Engineer: The target is a bacterial DUF1330 domain-containing protein: MGQVNKDKAALAAMAAGDLGEPVVMLNLLRYREAAGDGAGVDGLTGREAYEAYGRAFAKLHPRFGGEPVWMGRALNSIIGDEEWDVVMLVRYPARRQFVDMMRDPEYLAIAPIRAAALADSRLIEMTQLLPKA
The starting nanobody is: QVQLQESGGGLVQPGGSLRLSCAASGTISSLLYMGWYRQAPGKERELVASIIFFSGAGYAESVEGRFTISRDNVKNTLYLQMNSLKPEDTAMYYCRDAVRESWGQGTQVTVSS

Here is the predicted structure of the unmutated complex.
């Protein structure tokens, strides 16, 4: 049961909020062993396919403006039964930038590469509590 | 925490070139994100070039093909090579990683006859 595609209703709820508010997006990633078919990454591992997605995303990045602020390799789940490979936090100066990215045709064209790379994922909207603004 | 200082700006004619430097006080090879931004008078600050996740470079459409971002991990310096400069590239240029809340002084680029 892998979740690699956006929830349109959740994105619409996000878009209905204050579009000027800064947000931090939590990414939890678990790679497939072998990349899925149909996105031009046949024969790659999930990790290698995710790296290909990262290269494609990097070319588009200045359009969207998000800033990766933290990244770590997940090791052990001390409580709970979920297993992850990578945790990443990306700060957007405004909620609008993330919402616009998720709807952008050039981003949508590369999103299948990400979906082919991952066995499971979480993408969670957050507001920063500490340090205070 | 890495501190960054911009330099290399100046006055140049249209069609000319400049190379901006961003000297870091610490190791840049471990940074997740570095970017060059610019702000022209009366306009919002915009991201013009970035390097993320060791994944590669990206460029704003207005500068693609003309600007090149790069880094020298031995010198701990980020560069922005600007070729085929146009008057609309006139701006204060800033480099940044993802952790700073404030902006530095920047370096002025003026493209004028």
């Amino acid at each position: 049961m892998g979740q690699v595609n956006k929830d349109k209703a959740a994105l619409a709820a996000m878009a209905a909020g204050d579009l000027g508010e800064p947000v931090v997006m939590l990414n939890l990633l678990r790679y497939r062993e072998a990349a899925g078919d149909g996105a031009g990454v046949d024969g790659l591992t999930g990790r290698e396919a995710y790296e290909a997605y990262g290269r494609a995303f990097a070319k588009l990045h200045p359009r969207f403006g998000g800033e990766p602020v933290w990244m770590g390799r997940a090791l052990n789940s001390i409580i709970g039964d979920e297993e992850w490979d990578v945790v990443m936090l990306v700060r957007y100066p405004a909620r609008r930038q993330f919402v616009d990215m998720m709807r952008d045709p050039e981003y949508l064209a590369i999103a299948p590469i990400r979906a082919a790379a991952l066995a499971d994922s979480r993408l969670i909207e957050m507001t920063q509590l500490l340090p205070k603004a | 925490q890495v501190q960054l200082q911009e330099s290399g700006g100046g006055l140049v004619q249209p069609g000319g070139s400049l190379r901006l430097s961003c000297a870091a006080s610490g190791t840049i090879s471990s940074l997740l994100y570095m970017g060059w931004y610019r702000q022209a008078p009366g306009k919002e600050r915009e991201l013009v070039a970035s390097i993320i996740f060791f994944s590669g470079a990206g460029y704003a459409e207005s500068v693609e093909g003309r600007f090149t971002i790069s880094r020298d991990n031995v010198k701990n310096t980020l560069y922005l090579q600007m070729n085929s400069l146009k008057p609309e590239d006139t701006a204060m240029y800033y480099c940044r990683d993802a952790v700073r809340e404030s902006w530095g002084q920047g370096t002025q680029v003026t493209v004028s006859s």
How does it sit?

Analyst: The structures and binding effects here, however plausible, are computed rather than measured. Numbering is sequential along each chain, and residues are the binder's unless I say target.

In CDR1, Leu32 rests against target Pro68, Trp70 and Met71, with Tyr33 alongside. In CDR2, Ser50, Ile52 and Ser55 line a target helix, and framework Leu47 meets target Pro62. Framework Tyr37 hydrogen-bonds to target Glu67, which also forms a salt bridge with Arg96 of CDR3.

Engineer: Is Ser55Tyr + Gly58Arg + Tyr59Val predicted to improve on the start?

Analyst: Ser55 touches target Gly54, while Gly58 and Tyr59 graze target Lys59 and Pro62. The prediction is a large step backward. No reliable pose emerges, so contacts cannot explain it.

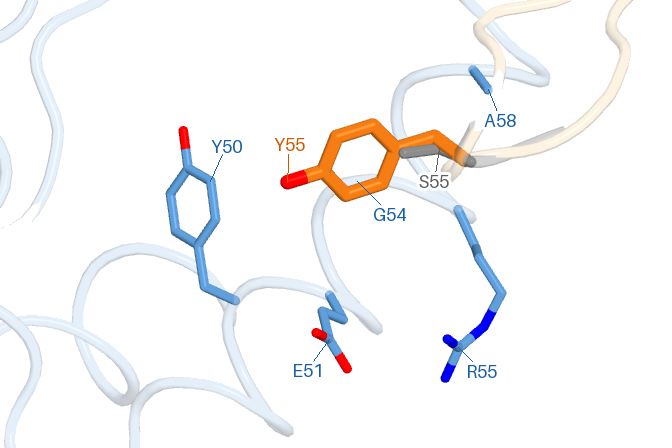
Ser55Tyr laid onto the earlier pose, old side chain gray and new orange, with target residues including Gly54 and Arg55 in blue. In every panel, a dashed line is a polar contact in that particular model; the description keeps to bonds found in a majority of the models.

Engineer: What should Tyr33Gly + Phe53Glu + Ser55Tyr do to complex formation?

Analyst: Tyr33 lies against target His61, Glu67 and Pro68, Ser55 meets target Gly54, and Phe53 has no steady partner. Complex formation is predicted to be strongly disfavoured. Tyr55 hydrogen-bonds to target Tyr50 and reaches target Phe57, but Gly33 and Glu53 hold nothing. The pose shifts, and Glu61 loses its salt bridge to target Arg63. Stripping away side chain 33 may contribute.

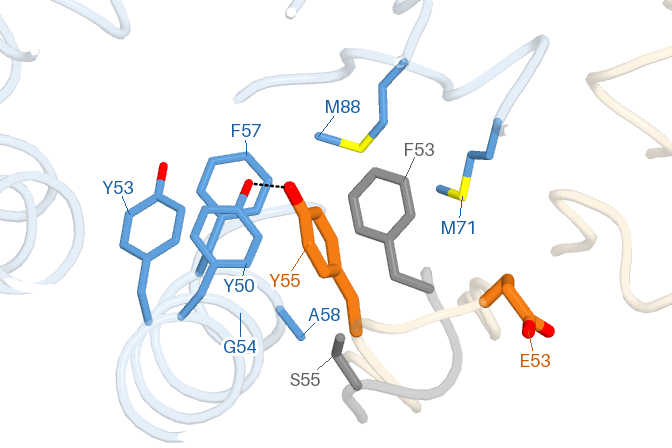
Ser55Tyr and Phe53Glu, with target Tyr50, Phe57, Met71 and Met88.

Engineer: Does binding survive Ile52Gln + Tyr59Ser intact?

Analyst: Ile52 nestles among target Phe57, Ala58, His61 and Pro68, while Tyr59 only skims the helix. Predicted binding weakens sharply, with no dependable pose. A polar amide probably suits that largely nonpolar patch poorly, though neither swap is isolated.

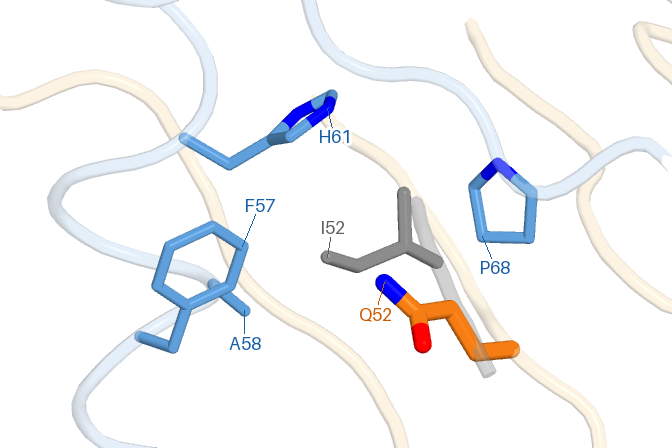
Ile52Gln, with target Phe57, Ala58, His61 and Pro68.

Engineer: Where does the Leu32Tyr + Phe53Leu + Ser55His mutant land?

Analyst: Leu32 covers target Pro68, Trp70 and Met71, Phe53 is unengaged, and Ser55 touches target Gly54. It is predicted to land far below the start. The pose is uncertain, so tyrosine crowding the target strand is only a guess.

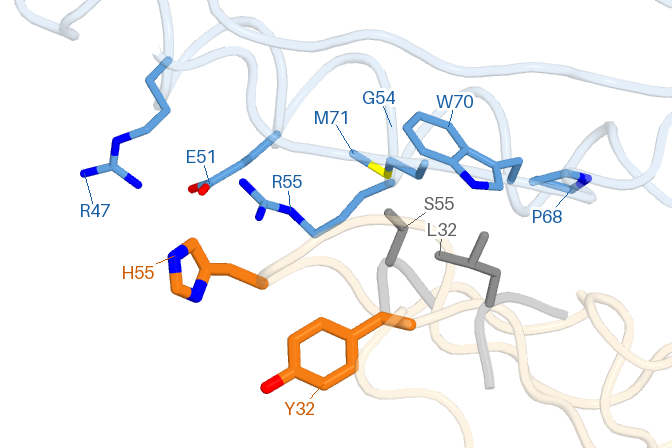
Leu32Tyr and Ser55His, with target Gly54, Pro68, Trp70 and Met71.

Engineer: Would Leu31Ile + Ser55Trp be an improvement?

Analyst: Leu31 has no steady contact, and Ser55 has only target Gly54. Yes, an improvement is predicted, and this becomes the working design. Ile31 stays unengaged, while Trp55 spreads over target Tyr50, Gly54, Phe57 and Met88. Val99 also gains target Val69, and Glu101 target Lys132. The broad indole plausibly buries nonpolar surface that serine cannot reach, although Ile31 could help indirectly.

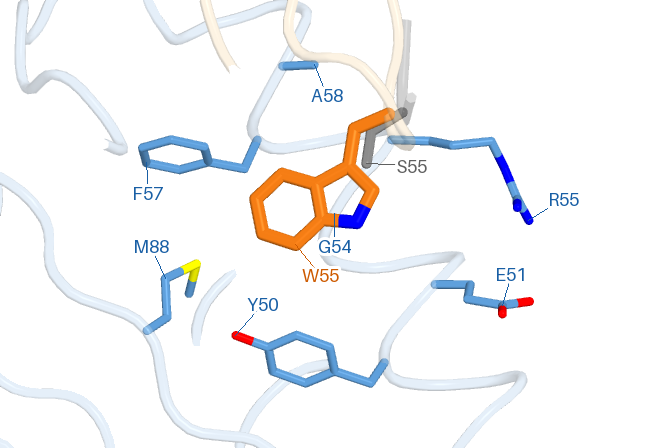
Ser55Trp, with target Tyr50, Gly54, Phe57 and Met88.

Engineer: Predict the effect of Phe54Gly + Gly56Glu on complex formation.

Analyst: Phe54 now touches target Met71, and Gly56 brushes target Ala58. The complex is predicted to be disfavoured relative to the working design. Glu56 meets target Arg55 and forms a salt bridge with target Lys59, and Phe53 gains contacts. However, position 54 disengages and Trp55 loses target Tyr50. Moving the glycine may reshape the loop at a cost the new bridge cannot repay.

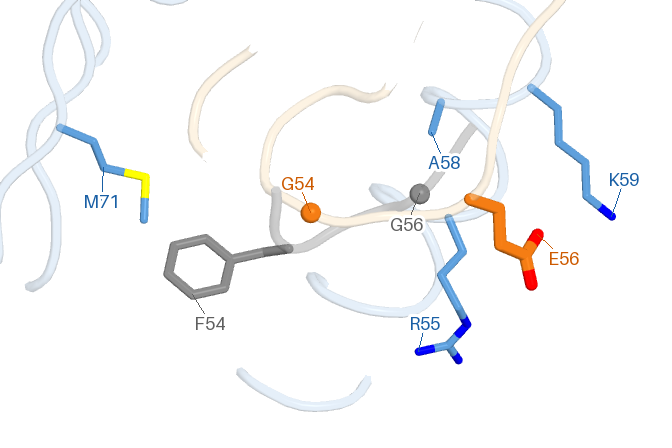
Gly56Glu and Phe54Gly, with target Arg55, Ala58, Lys59 and Met71.

Engineer: Does binding hold up under Trp55Asp + Ala57Thr + Ala98Ser?

Analyst: Trp55 covers its aromatic patch, Ala57 grazes the helix, and Ala98 touches target Glu67 and hydrogen-bonds through its backbone to target Arg91. No, binding is predicted to weaken. Asp55 finds no steady partner, Thr57 remains peripheral, and Ser98 bonds to the backbone of target Pro68. Trading the indole for a small charged group is the likeliest cost.

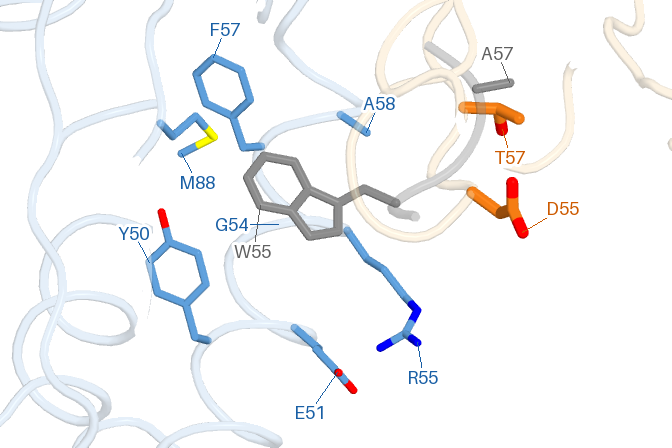
Trp55Asp and Ala57Thr, with target Tyr50, Phe57, Ala58 and Met88.

Engineer: Where does Leu32His + Ser50Tyr stand against the working design?

Analyst: Leu32 lies along target Pro68 through Met71, and Ser50 hydrogen-bonds to target His61. The prediction puts it far below, without a trustworthy pose. Histidine may be too polar for the strand, or tyrosine too bulky for serine's place.

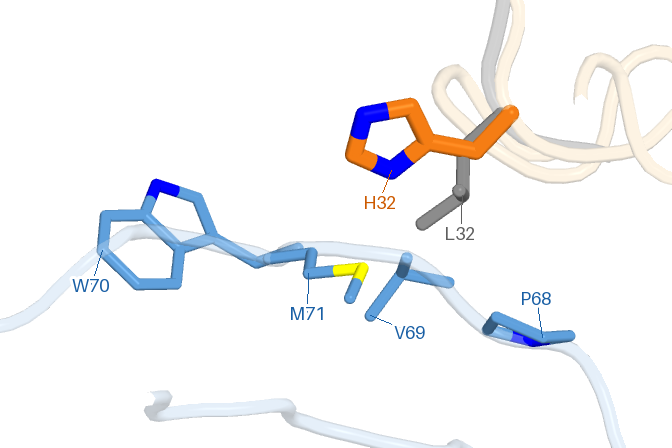
Leu32His laid onto the earlier pose, with target Pro68, Val69, Trp70 and Met71.

Engineer: Is Phe54Leu + Arg96Lys + Ala98Gln expected to be an advance?

Analyst: Phe54 meets target Met71, Arg96 pairs with target Glu67, and Ala98 bonds to target Arg91. No, a large setback is predicted, and the pose is unresolved. Lysine keeps the charge but may miss arginine's hydrogen-bond geometry, and glutamine may crowd position 98.

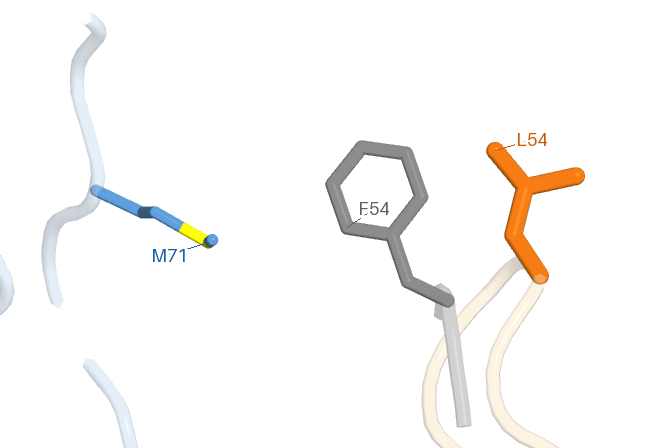
Phe54Leu laid onto the earlier pose, with target Met71.

Engineer: How should Ala98Gly + Val99Thr + Glu101Asp affect complex formation?

Analyst: Ala98 contacts target Glu67 and Arg91, Val99 leans on target Val69, and Glu101 touches target Lys132 and forms a salt bridge with target Arg91. Complex formation is predicted to be favoured, so all three swaps join the working design. Gly98 keeps the backbone bond to target Arg91, while Thr99 and Asp101 hardly reach the target. These thinner contacts do not explain the gain.

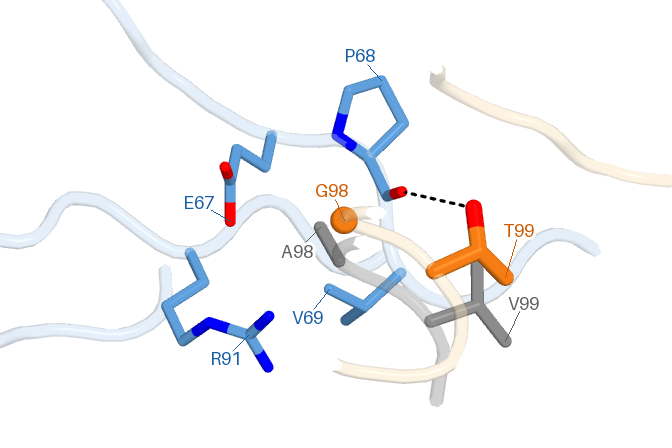
Ala98Gly and Val99Thr, with target Glu67, Pro68, Val69 and Arg91.

Engineer: Does binding come through Ser50Arg + Asp101Ser intact?

Analyst: Ser50 bonds to target His61, and Asp101 just brushes target Arg91. No, modelled binding weakens. Arg50 instead bonds to the backbone of target Ala58 and rests on target Pro62, while Ser101 stays marginal. As with tyrosine, a large residue may be a poor substitute for serine's short hydrogen bond.

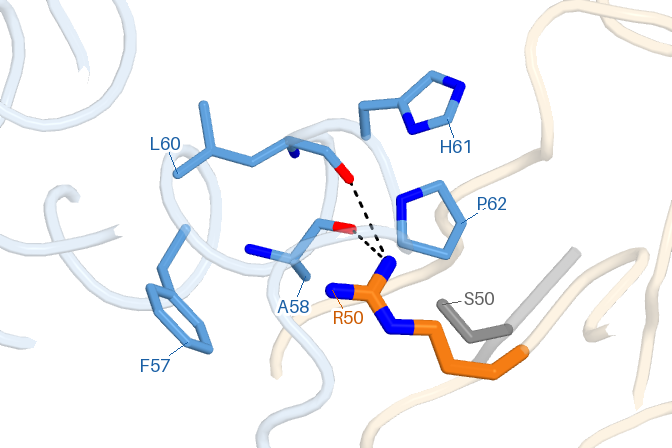
Ser50Arg, with target Ala58, His61 and Pro62.

Engineer: Where does Trp55Asp + Gly98Ser + Thr99Val land?

Analyst: Trp55 now covers target Tyr50, Gly54 and Phe57, Gly98 bonds to target Arg91, and Thr99 skims the strand. It is predicted to fall below the working design. Asp55 disengages, Ser98 bonds to the backbone of target Pro68, Val99 stays peripheral, and Leu32 loses most of its strand contacts. Losing the indole again looks costly, but both Asp55 mutants also carry Ser98.

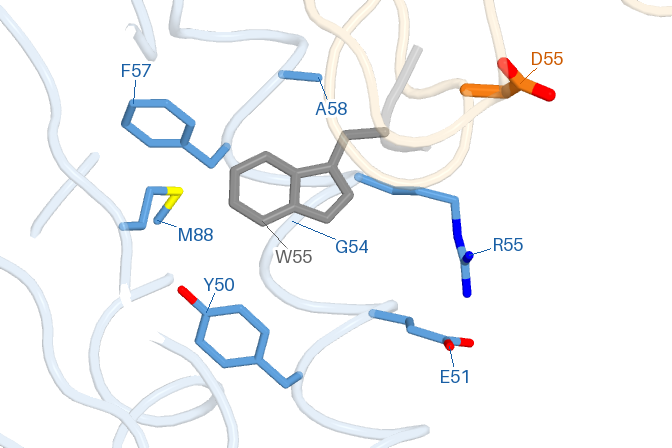
Trp55Asp, with target Tyr50, Gly54 and Phe57.

Engineer: Does Phe54Leu + Ala57Thr improve on the working design?

Analyst: Phe54 has no steady contact by now, and Ala57 grazes target Ala58 and Lys59. No, the prediction is roughly equal, and neither swap is kept. Contacts are unchanged, suggesting tolerant positions. That points toward Arg96Lys or Ala98Gln as the trouble in the earlier Phe54Leu mutant, though the background differs.

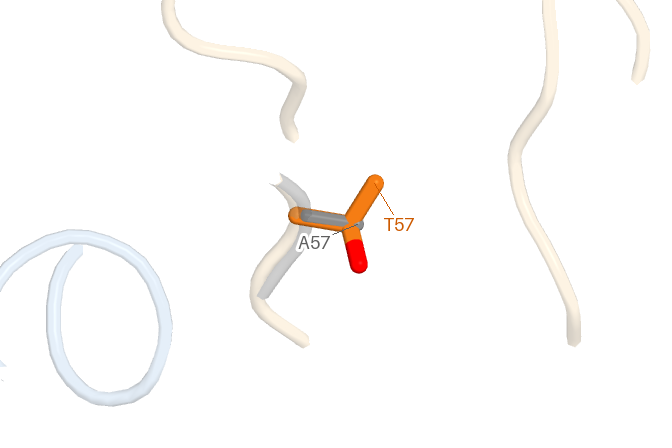
Ala57Thr, with no target residue close enough to draw.

Engineer: What is the forecast for complex formation with Tyr33Thr + Phe53Leu + Ala57Thr?

Analyst: Tyr33 contacts target His61, Glu67 and Pro68, while the other two touch little or nothing. Complex formation is predicted to be about unaffected, so the working design stays. Leu53 and Thr57 remain marginal. Thr33 keeps target Glu67 and hydrogen-bonds to the backbone of target Pro68, while Leu47 and Ser50 settle against target His61. That may compensate for the ring in a way glycine cannot.

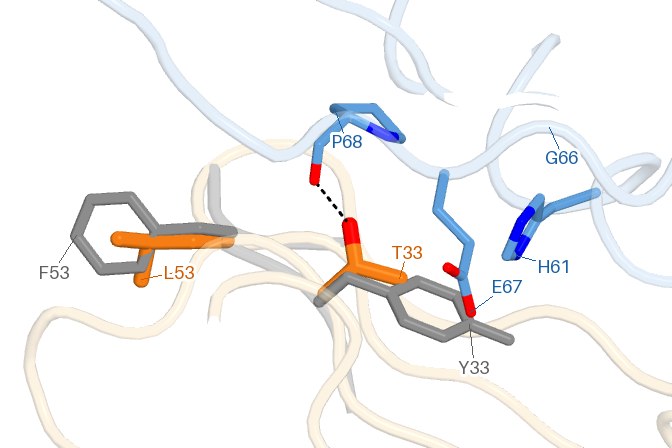
Tyr33Thr and Phe53Leu, with target His61, Glu67 and Pro68.

Engineer: Does binding survive Ser50Gly + Ile52Asp + Gly98Asp?

Analyst: Ser50 bonds to target His61, Ile52 sits against target Phe57, Ala58 and His61, and Gly98 bonds to target Arg91. No, predicted binding weakens greatly, and no pose is convincing. Burying a charge at 52 is a plausible cause, echoing the Ile52Gln mutant, but any of the three could contribute.

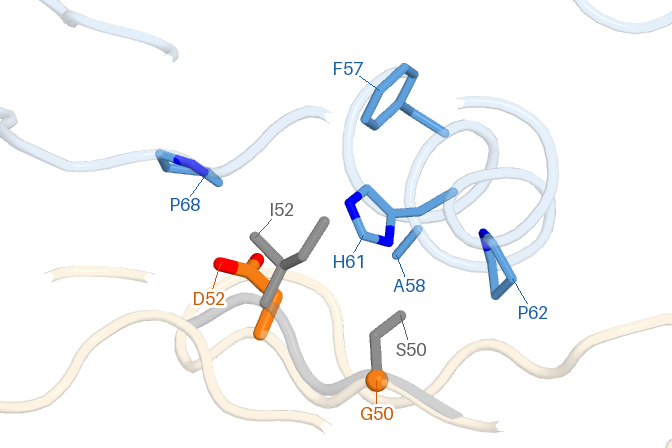
Ile52Asp and Ser50Gly laid onto the earlier pose, with target Phe57, Ala58 and His61.

Engineer: Which design is best overall?

Analyst: Leu31Ile + Ser55Trp + Ala98Gly + Val99Thr + Glu101Asp, which has a confidently modelled interface and is predicted to bind better than the start: QVQLQESGGGLVQPGGSLRLSCAASGTISSILYMGWYRQAPGKERELVASIIFFWGAGYAESVEGRFTISRDNVKNTLYLQMNSLKPEDTAMYYCRDGTRDSWGQGTQVTVSS

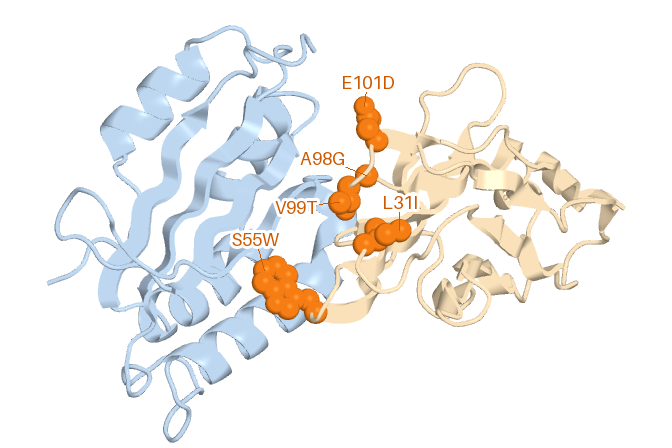
The final complex, target pale blue and binder pale orange, with side chains that differ from the start as orange spheres.

Engineer: What does this target want from a binder?

Analyst: The predictions favour nonpolar coverage: tryptophan at 55 over target Tyr50, Gly54 and Phe57, isoleucine at 52 against the helix, and leucine at 32 along the strand. They keep small Ser50 bonded to target His61, Tyr37 and Arg96 on target Glu67, and glycine or alanine at 98 with its backbone bonded to target Arg91. Position 33 accepts tyrosine or threonine, 53 and 54 tolerate leucine, and 57 tolerates threonine.

They disfavour mutants with polar residues at 52, aspartate at 55, rings at 32, bulk at 50 or 98, or glycine at 33 or 54. An extra salt bridge is no guarantee of a gain. Since every mutant combines swaps, these preferences at single positions remain inferences.